The target is a Tat pathway signal protein from Burkholderiaceae.

Target sequence: MTRRQFLSAFVAGGALLVPPVARAIDPGFWTRERQLWIRRDRPGRAREEFRVIYWANGQYDYNNYIRLCYLFRDSLTEDVAAINARLLDLMYGMQRWTELEAGVLLPIDLLSGYRTISHNRSLENAASNSEHPRGNAGDIRFPSVAPSITARRAKYFQMGGVGVYPSFTHVDVGRVREFVGKLPKRASQ

Starting binder sequence: MDILDFEKFSEEEREIYREYLRALEEYKREYERRGLDPYSREGQRVRFELIIFFIDTLREVRSR

Structure prediction before any mutation:
């Protein structure tokens, strides 16, 4: 993925169609920094944790985007792939919504991100055209927040699929849809 | 608890919510007037930005 390809996905100009009422808001609002606080715990490994500004000055930050792609890497193969920046936006929005309701900023626990095709096919609940091999999906939790509540917040954005599992929430930026997942033999990885 | 619980909004928060709903409707009308799809990738971006604005404004009100 080139820097140009990364940037061009965003320039498509939502700013040209901003409603008049939104334009009366501080013009700097649309270019304010966006931080993600996201971490990954895997058995037998040190916690990996990032608090990174992934968006600033109206642009995705390339270096911090690459660090996030590393965090999302396949837990089985360690393969790194490009993560759809819209997934990062969705997770940012969910984190802000969760902070609003909790009264305090909470981290995102990333249970699964990118999966190779073969890894994804080996999982019991991967029957549908999964978005994990496309870099479009994450299985997440917020500390002390029920998966169904996280799912309700994700659904509000209408940016992709939302799946409720007993211990986590699946979110993606594919086709808008919702489903209930069964507990897999192993927790999502 | 759930932010979508309108019953628990203060009057100021309800006013912010109404302004947000107006902005959403206005964006949809503007897209349709131009023959554009409000649910396209670009329209999803505008919707996302409006939602973030709403969340951040509520956060500011609640932190006072």
């Amino acid at each position: 993925m080139t820097r140009r390809q990364f940037l061009s996905a965003f320039v498509a100009g939502g700013a040209l169609l901003v409603p008049p009422v939104a334009r009366a808001i501080d013009p700097g609002f649309w270019t304010r920094e966006r931080q993600l606080w996201i971490r990954r715990d895997r058995p037998g490994r040190a916690r990996e944790e990032f608090r990174v500004i992934y968006w600033a000055n109206g642009q995705y930050d390339y270096n911090n985007y690459i660090r996030l792609c590393y965090l999302f890497r396949d837990s089985l193969t360690e393969d790194v792939a490009a993560i759809n920046a819209r997934l990062l936006d969705l997770m940012y929005g969910m984190q802000r919504w969760t902070e609003l309701e909790a009264g305090v900023l909470l981290p995102i626990d990333l249970l699964s991100g990118y999966r190779t095709i073969s890894h994804n096919r080996s999982l019991e609940n991967a029957a549908s055209n999964s978005e994990h091999p496309r870099g479009n999906a994450g299985d997440i939790r917020f500390p002390s927040v029920a998966p169904s509540i996280t799912a309700r917040r994700a659904k509000y954005f209408q940016m992709g699929g939302v799946g409720v599992y007993p211990s986590f929430t699946h979110v993606d930026v594919g086709r808008v849809r919702e489903f209930v997942g069964k507990l897999p033999k192993r927790a999502s990885q | 608890m759930d932010i979508l619980d309108f019953e628990k909004f203060s009057e100021e928060e309800r006013e912010i919510y109404r302004e947000y709903l107006r902005a959403l409707e206005e964006y949809k009308r503007e897209y349709e007037r131009r023959g554009l799809d409000p649910y396209s990738r670009e329209g999803q971006r505008v919707r996302f930005e409006l939602i973030i604005f709403f969340i951040d404004t509520l956060r500011e009100v609640r932190s006072r």

Nothing here has been measured: all structures and all effects on binding are a model's predictions.

## Trial 1

Is a binder carrying Glu42→Gln, Phe53→Leu and Asp56→Ile predicted to bind worse than the starting design, the first reference?

Prediction: Yes, far worse. In the reference, Phe53 rests against target Ile25 and Phe29, Asp56 also touches that phenylalanine, and Glu42 has no regular partner. The variant cannot be placed reliably, so the cause is unclear.

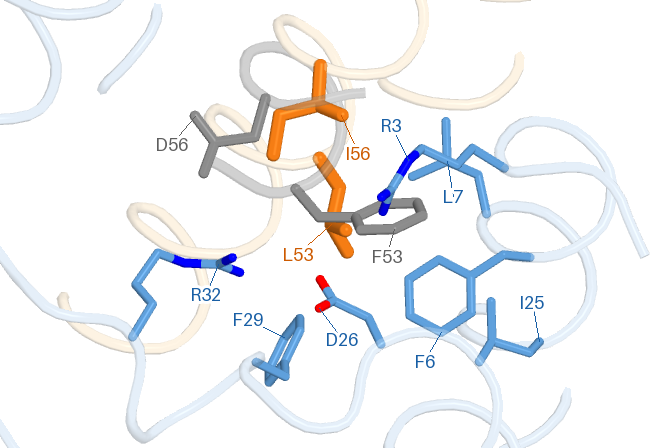
Phe53→Leu and Asp56→Ile with target Ile25, Phe29 and Arg32, showing old side chains in gray, new ones in orange and target residues in blue. These views use one predicted model apiece and draw its polar contacts as dashes; the text counts only contacts that most of the models share.

## Trial 2

Do Tyr31→Glu, Gln44→Asn and Ile55→Lys disrupt the binder's modelled association with the target?

Prediction: Yes, severely, leaving no trustworthy pose. The original residues touch target Leu17, hydrogen-bond to target Arg86 and nestle among target Arg96, Trp97 and Leu100, respectively. Lysine plausibly suits that last, largely nonpolar site poorly, though any of the mutations could contribute.

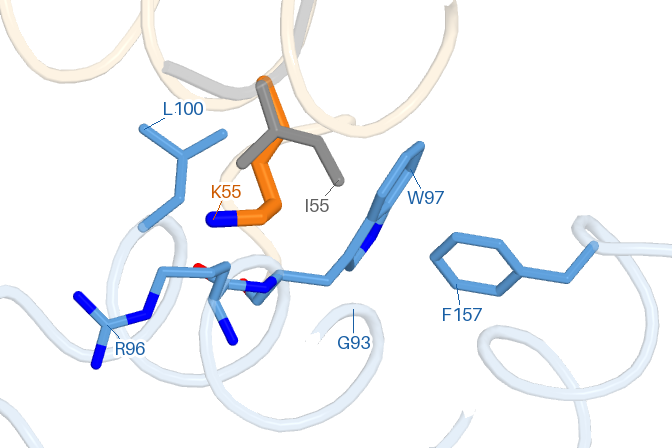
Ile55→Lys, overlaid on the earlier pose, with target Arg96, Trp97 and Leu100.

## Trial 3

What happens to predicted affinity when Leu36→Lys and Arg59→Met enter the binder?

Prediction: Affinity rises, and this variant becomes the reference. On the binder's second helix, Arg59 forms a salt bridge with target Glu99 but sits near the positive target Arg96. Methionine gives up the bridge and lies against target Arg96, Glu99 and Leu100, perhaps relieving repulsion. Binder loop position 36 loses a faint touch on target Leu17. The pose also moves, so credit is hard to divide.

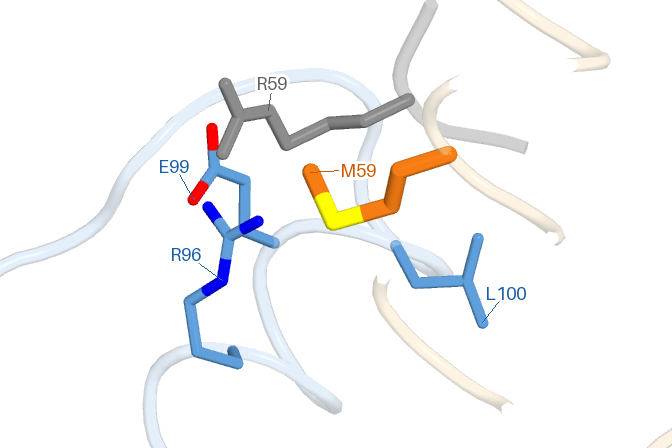
Arg59→Met with target Arg96, Glu99 and Leu100.

## Trial 4

True or false: Arg34→Met, Arg45→Met and Met59→Tyr in the binder strengthen predicted binding.

Prediction: False; binding gets weaker. Binder position 45 loses its salt bridge to target Asp89, hydrogen bond to target Tyr60 and contact with target Trp55, a possible cause. Binder Tyr59 hydrogen-bonds to target Glu99 but leaves target Arg96, while binder Met34 keeps target Ala12 and adds Gly13.

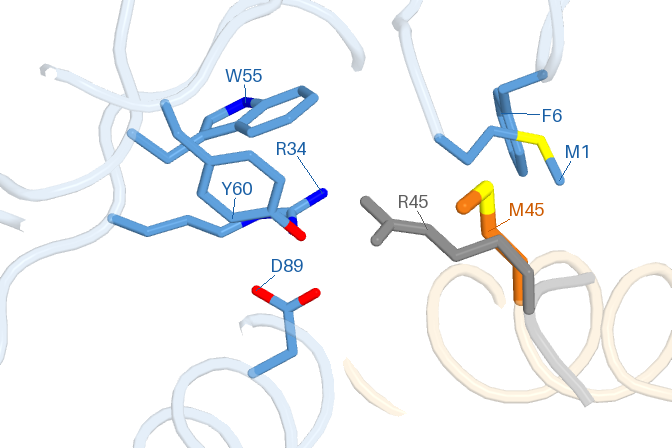
Arg45→Met with target Trp55, Tyr60 and Asp89.

## Trial 5

Is a binder with Arg41→Tyr, Asp56→Met and Arg62→Leu expected to bind worse than the reference?

Prediction: Yes, much worse, and its placement is uncertain. The mutations remove a positive charge near target Arg86, but also binder Asp56's salt bridge to target Arg96 and binder Arg62's hydrogen bond to the backbone of target Leu100. Both nonpolar replacements of Asp56 accompany large losses, hinting that its charge matters.

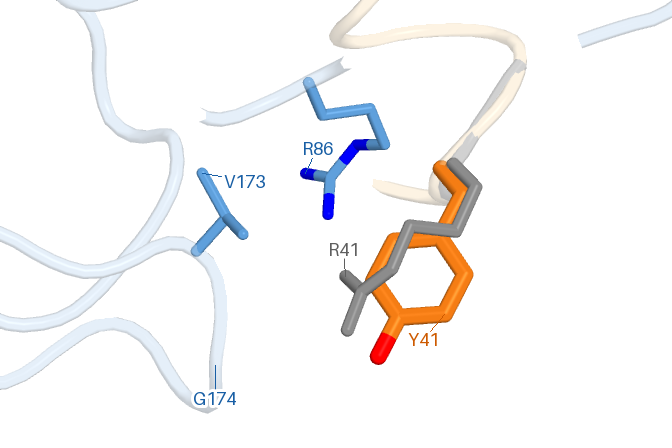
Arg41→Tyr, superimposed on the earlier pose, with target Arg86.

## Trial 6

Do Glu19→Leu, Leu50→Tyr and Ile55→Val disrupt the binder's predicted association?

Prediction: Yes, association suffers. Binder Val55 still meets target Arg96, Trp97 and Leu100, but being smaller may fill the site less well. As the pose changes, binder position 19 moves from target Pro19 and Pro20 to Ser8, and position 50 from the edge of target Leu16 and Leu17 to Phe10.

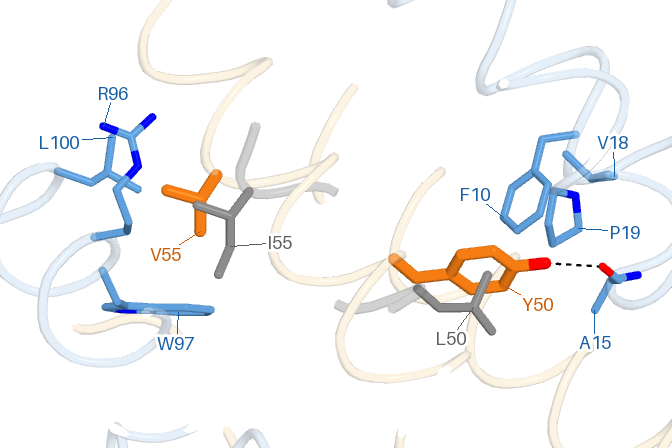
Ile55→Val and Leu50→Tyr with target Phe10, Arg96, Trp97 and Leu100.

## Trial 7

How does computed affinity respond to Leu4→Lys, Glu49→Arg and Phe53→Ile in the binder?

Prediction: Affinity holds steady, and the reference stays. Binder position 4 lets go of target Trp97 and Glu101. Position 49 trades its salt bridge to target Arg34 for contact with target Phe29 and Trp30, while position 53 leaves target Phe29 for Leu7. In the altered pose, binder Phe48 gains target Phe29 and Tyr92, which may compensate.

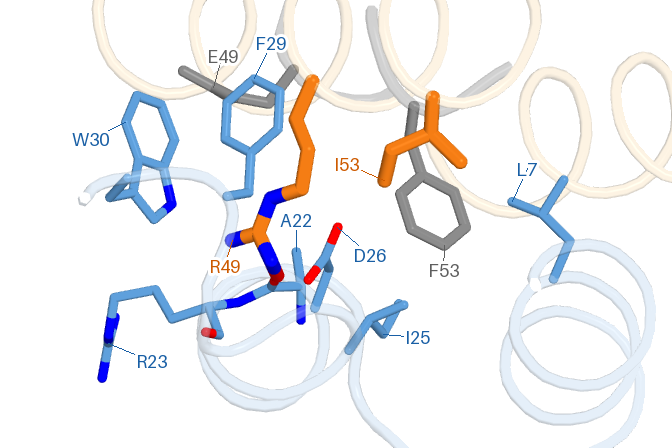
Glu49→Arg and Phe53→Ile with target Leu7, Phe29 and Trp30.

## Trial 8

True or false: Ile16→Gln, Arg34→Ala and Ile51→Phe in the binder strengthen modelled binding.

Prediction: False; binding gets much weaker. On the binder's first helix, positions 16 and 34 lose target Val21 and Ala12, respectively. Binder Phe51 keeps the isoleucine's aromatic partners, target Trp97, Tyr156 and Phe157. Its bulk may crowd them, since the pose moves and binder Arg47 loses a hydrogen bond to the Tyr156 backbone.

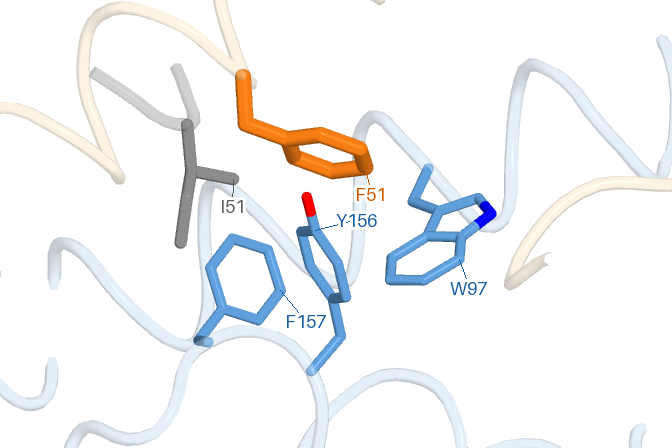
Ile51→Phe with target Trp97, Tyr156 and Phe157.

## Trial 9

Is a binder with Arg45→Asp and Leu50→Ile predicted to bind worse than the reference?

Prediction: Yes, worse. Reversing the charge at binder position 45 replaces contacts with target Trp55, Tyr60 and Asp89 by a salt bridge to target Arg86. Position 50 loses its light touch on target Leu16 and Leu17, and β-branched isoleucine generally suits a helix less than leucine. The pose shifts, and neither mutation can be singled out.

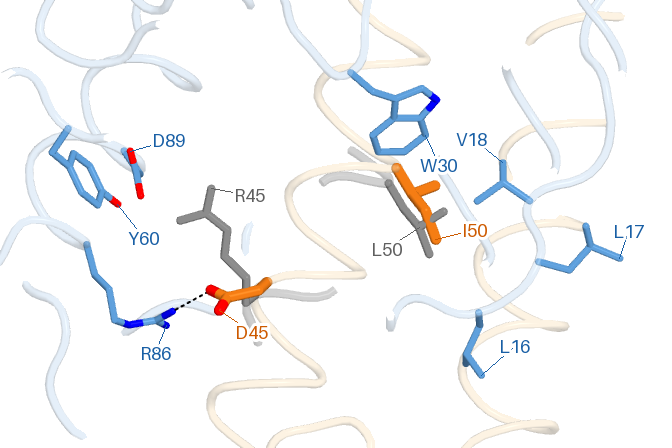
Arg45→Asp and Leu50→Ile with target Leu16, Leu17, Tyr60, Arg86 and Asp89.

## Trial 10

Do Tyr20→His, Tyr39→Leu and Phe53→His disrupt the binder's computed association?

Prediction: No, association is promoted, and this variant becomes the reference. Binder His20 keeps the hydrogen bond to target Tyr156 with a smaller ring. Leu39, in the binder's loop, reaches target Gln158, where tyrosine had no lasting contact. Binder His53 keeps target Phe29 and exchanges Pro19 and Ala22 for Ile25. Binder Arg47 adds a hydrogen bond to the backbone of target Phe157, suggesting a snugger fit, though the gain belongs to the mutations as a set.

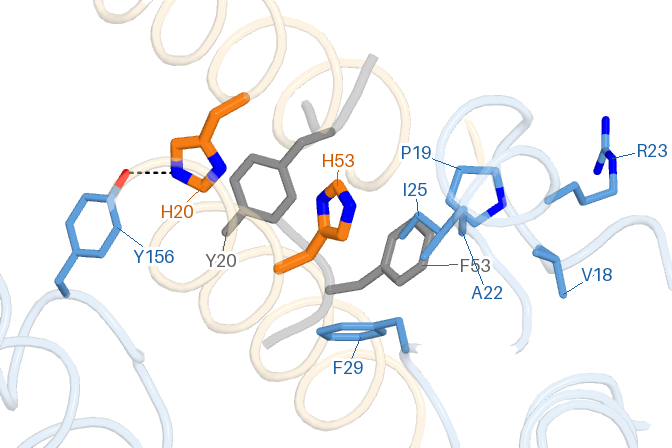
Phe53→His and Tyr20→His with target Ile25, Phe29 and Tyr156.

## Trial 11

What happens to expected affinity when the binder takes Arg45→Asp, Glu49→Ala and Ile52→Met?

Prediction: Affinity holds steady, so nothing is carried forward. Binder Asp45 again pairs with target Arg86, making it unlikely to be harmful in every setting. Binder Ala49 forfeits the salt bridge to target Arg34 but touches target Ile25, Phe29 and Trp30. The longer Met52 extends beyond target Phe29 and Tyr92 to Gly93, Arg96 and Phe157. Lost contacts along the binder's first helix may offset these gains.

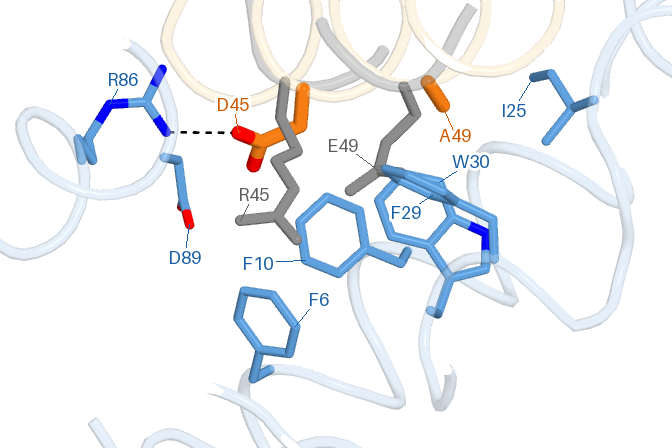
Arg45→Asp and Glu49→Ala with target Phe29, Trp30, Arg86 and Asp89.

## Trial 12

True or false: Glu26→Ala, Glu49→Ala and Ile52→Met in the binder strengthen predicted binding.

Prediction: False; binding is essentially unchanged, and the reference stands. Binder Ala49 and Met52 repeat their contacts from trial 11, and Ala26 settles against target Pro20, which glutamate only grazes. The outcome is similar with either arginine or aspartate at binder position 45.

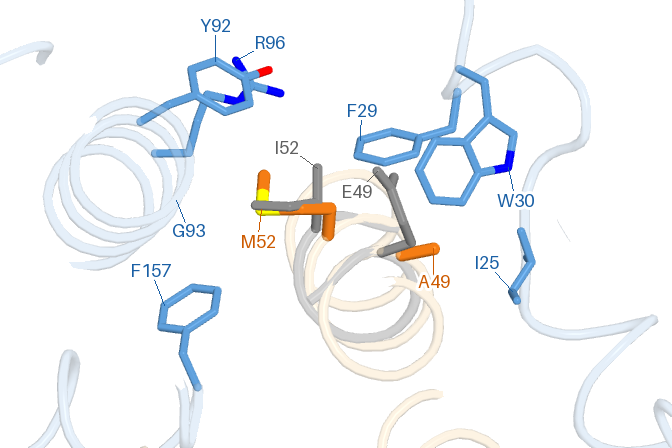
Ile52→Met and Glu49→Ala with target Phe29, Trp30, Tyr92 and Phe157.

## Trial 13

Is a binder with Tyr27→Phe, Pro38→Thr and Ile52→Met expected to bind worse than the reference?

Prediction: No, they are comparable, and the reference is kept. Binder position 27 loses a slight touch on target Pro19, and neither residue at 38 engages the target. Binder Met52 again reaches target Gly93, Arg96 and Phe157, so this site seems to accommodate a longer side chain without rewarding it.

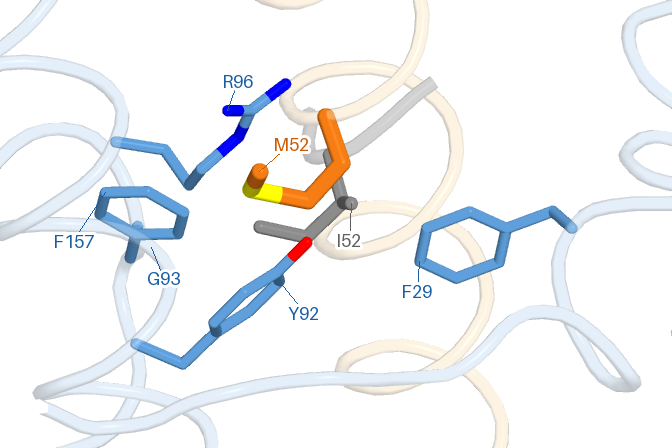
Ile52→Met with target Phe29, Tyr92, Gly93, Arg96 and Phe157.

## Trial 14

Do Leu24→Met and Arg45→Asp disrupt the binder's modelled association?

Prediction: No, association is largely unaffected, and the reference remains. Binder Met24 leans on target Tyr156, which leucine scarcely reaches. Binder Asp45 gives up target Tyr60 and Asp89 for Trp30 and Arg86. With opposite target charges nearby, position 45 can apparently find a partner with either sign.

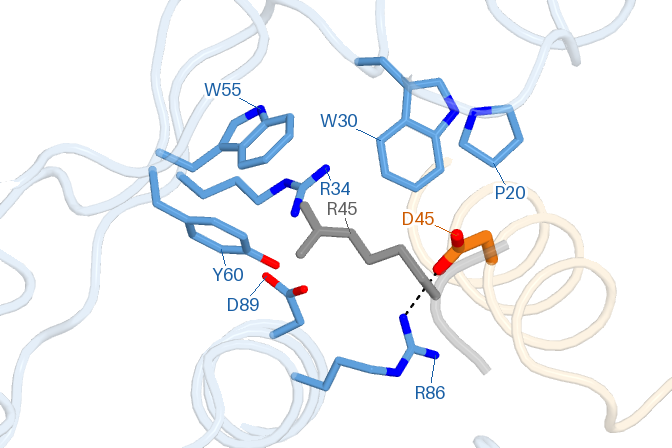
Arg45→Asp with target Trp30, Tyr60, Arg86 and Asp89.

## Trial 15

What happens to predicted affinity with Arg45→Asp, Glu49→Ala and Thr57→Ser in the binder?

Prediction: Affinity holds steady, and the reference is retained. Binder Asp45 bridges to target Arg86, Ala49 touches target Ile25, Phe29 and Trp30, and position 57 has no consistent partner before or after. As in trials 11 to 14, the binder's first helix loses contacts with target Leu17, Pro19 and Val21, perhaps cancelling any gain.

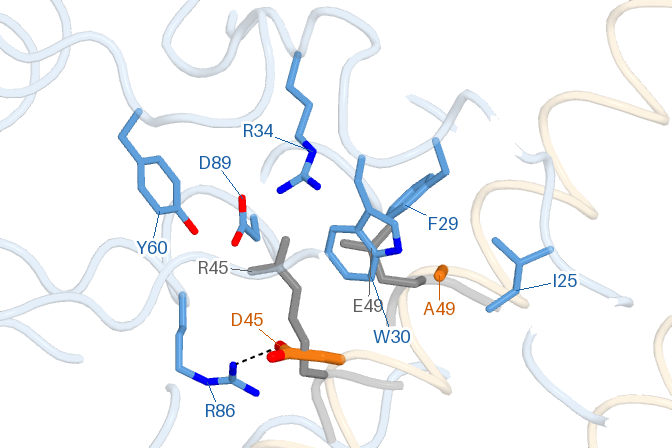
Arg45→Asp and Glu49→Ala with target Phe29, Trp30, Arg34, Arg86 and Asp89.

## What the predictions favor

The best design comes from trial 10 and carries Tyr20→His, Leu36→Lys, Tyr39→Leu, Phe53→His and Arg59→Met. It is predicted to bind far better than the start, with a confidently modelled interface.

Final binder sequence: MDILDFEKFSEEEREIYREHLRALEEYKREYERRGKDPLSREGQRVRFELIIHFIDTLMEVRSR

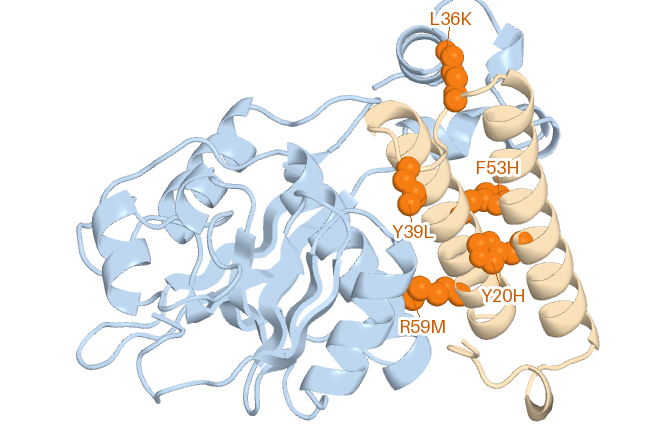
The final complex, with the target pale blue, the binder pale orange and side chains differing from the start as orange spheres.

The binder's second helix carries most of the interface. The predictions favor a nonpolar face: Phe48 against target Phe157 and Met159, Ile51 among target Trp97, Tyr156 and Phe157, isoleucine or methionine at 52 against target Phe29 and Tyr92, and Ile55, Leu58 and Met59 around target Leu100.

Polar binder residues frame this face. Gln44 and Arg47 hydrogen-bond around target Gln158, His20 to target Tyr156 and Arg62 to the backbone of target Leu100, while Asp56 pairs with target Arg32 and Arg96. The favored design also sets His53 against target Phe29 and Leu39 against target Gln158. Binder position 45 can take either charge, and 49 tolerates glutamate, alanine or arginine.

Because mutations are always combined, the cautions are inferences. The predictions argue against a bulky ring at binder position 51, a charged or smaller residue at 55, nonpolar residues at 56, and the replacements tried for binder Arg34 and Leu50.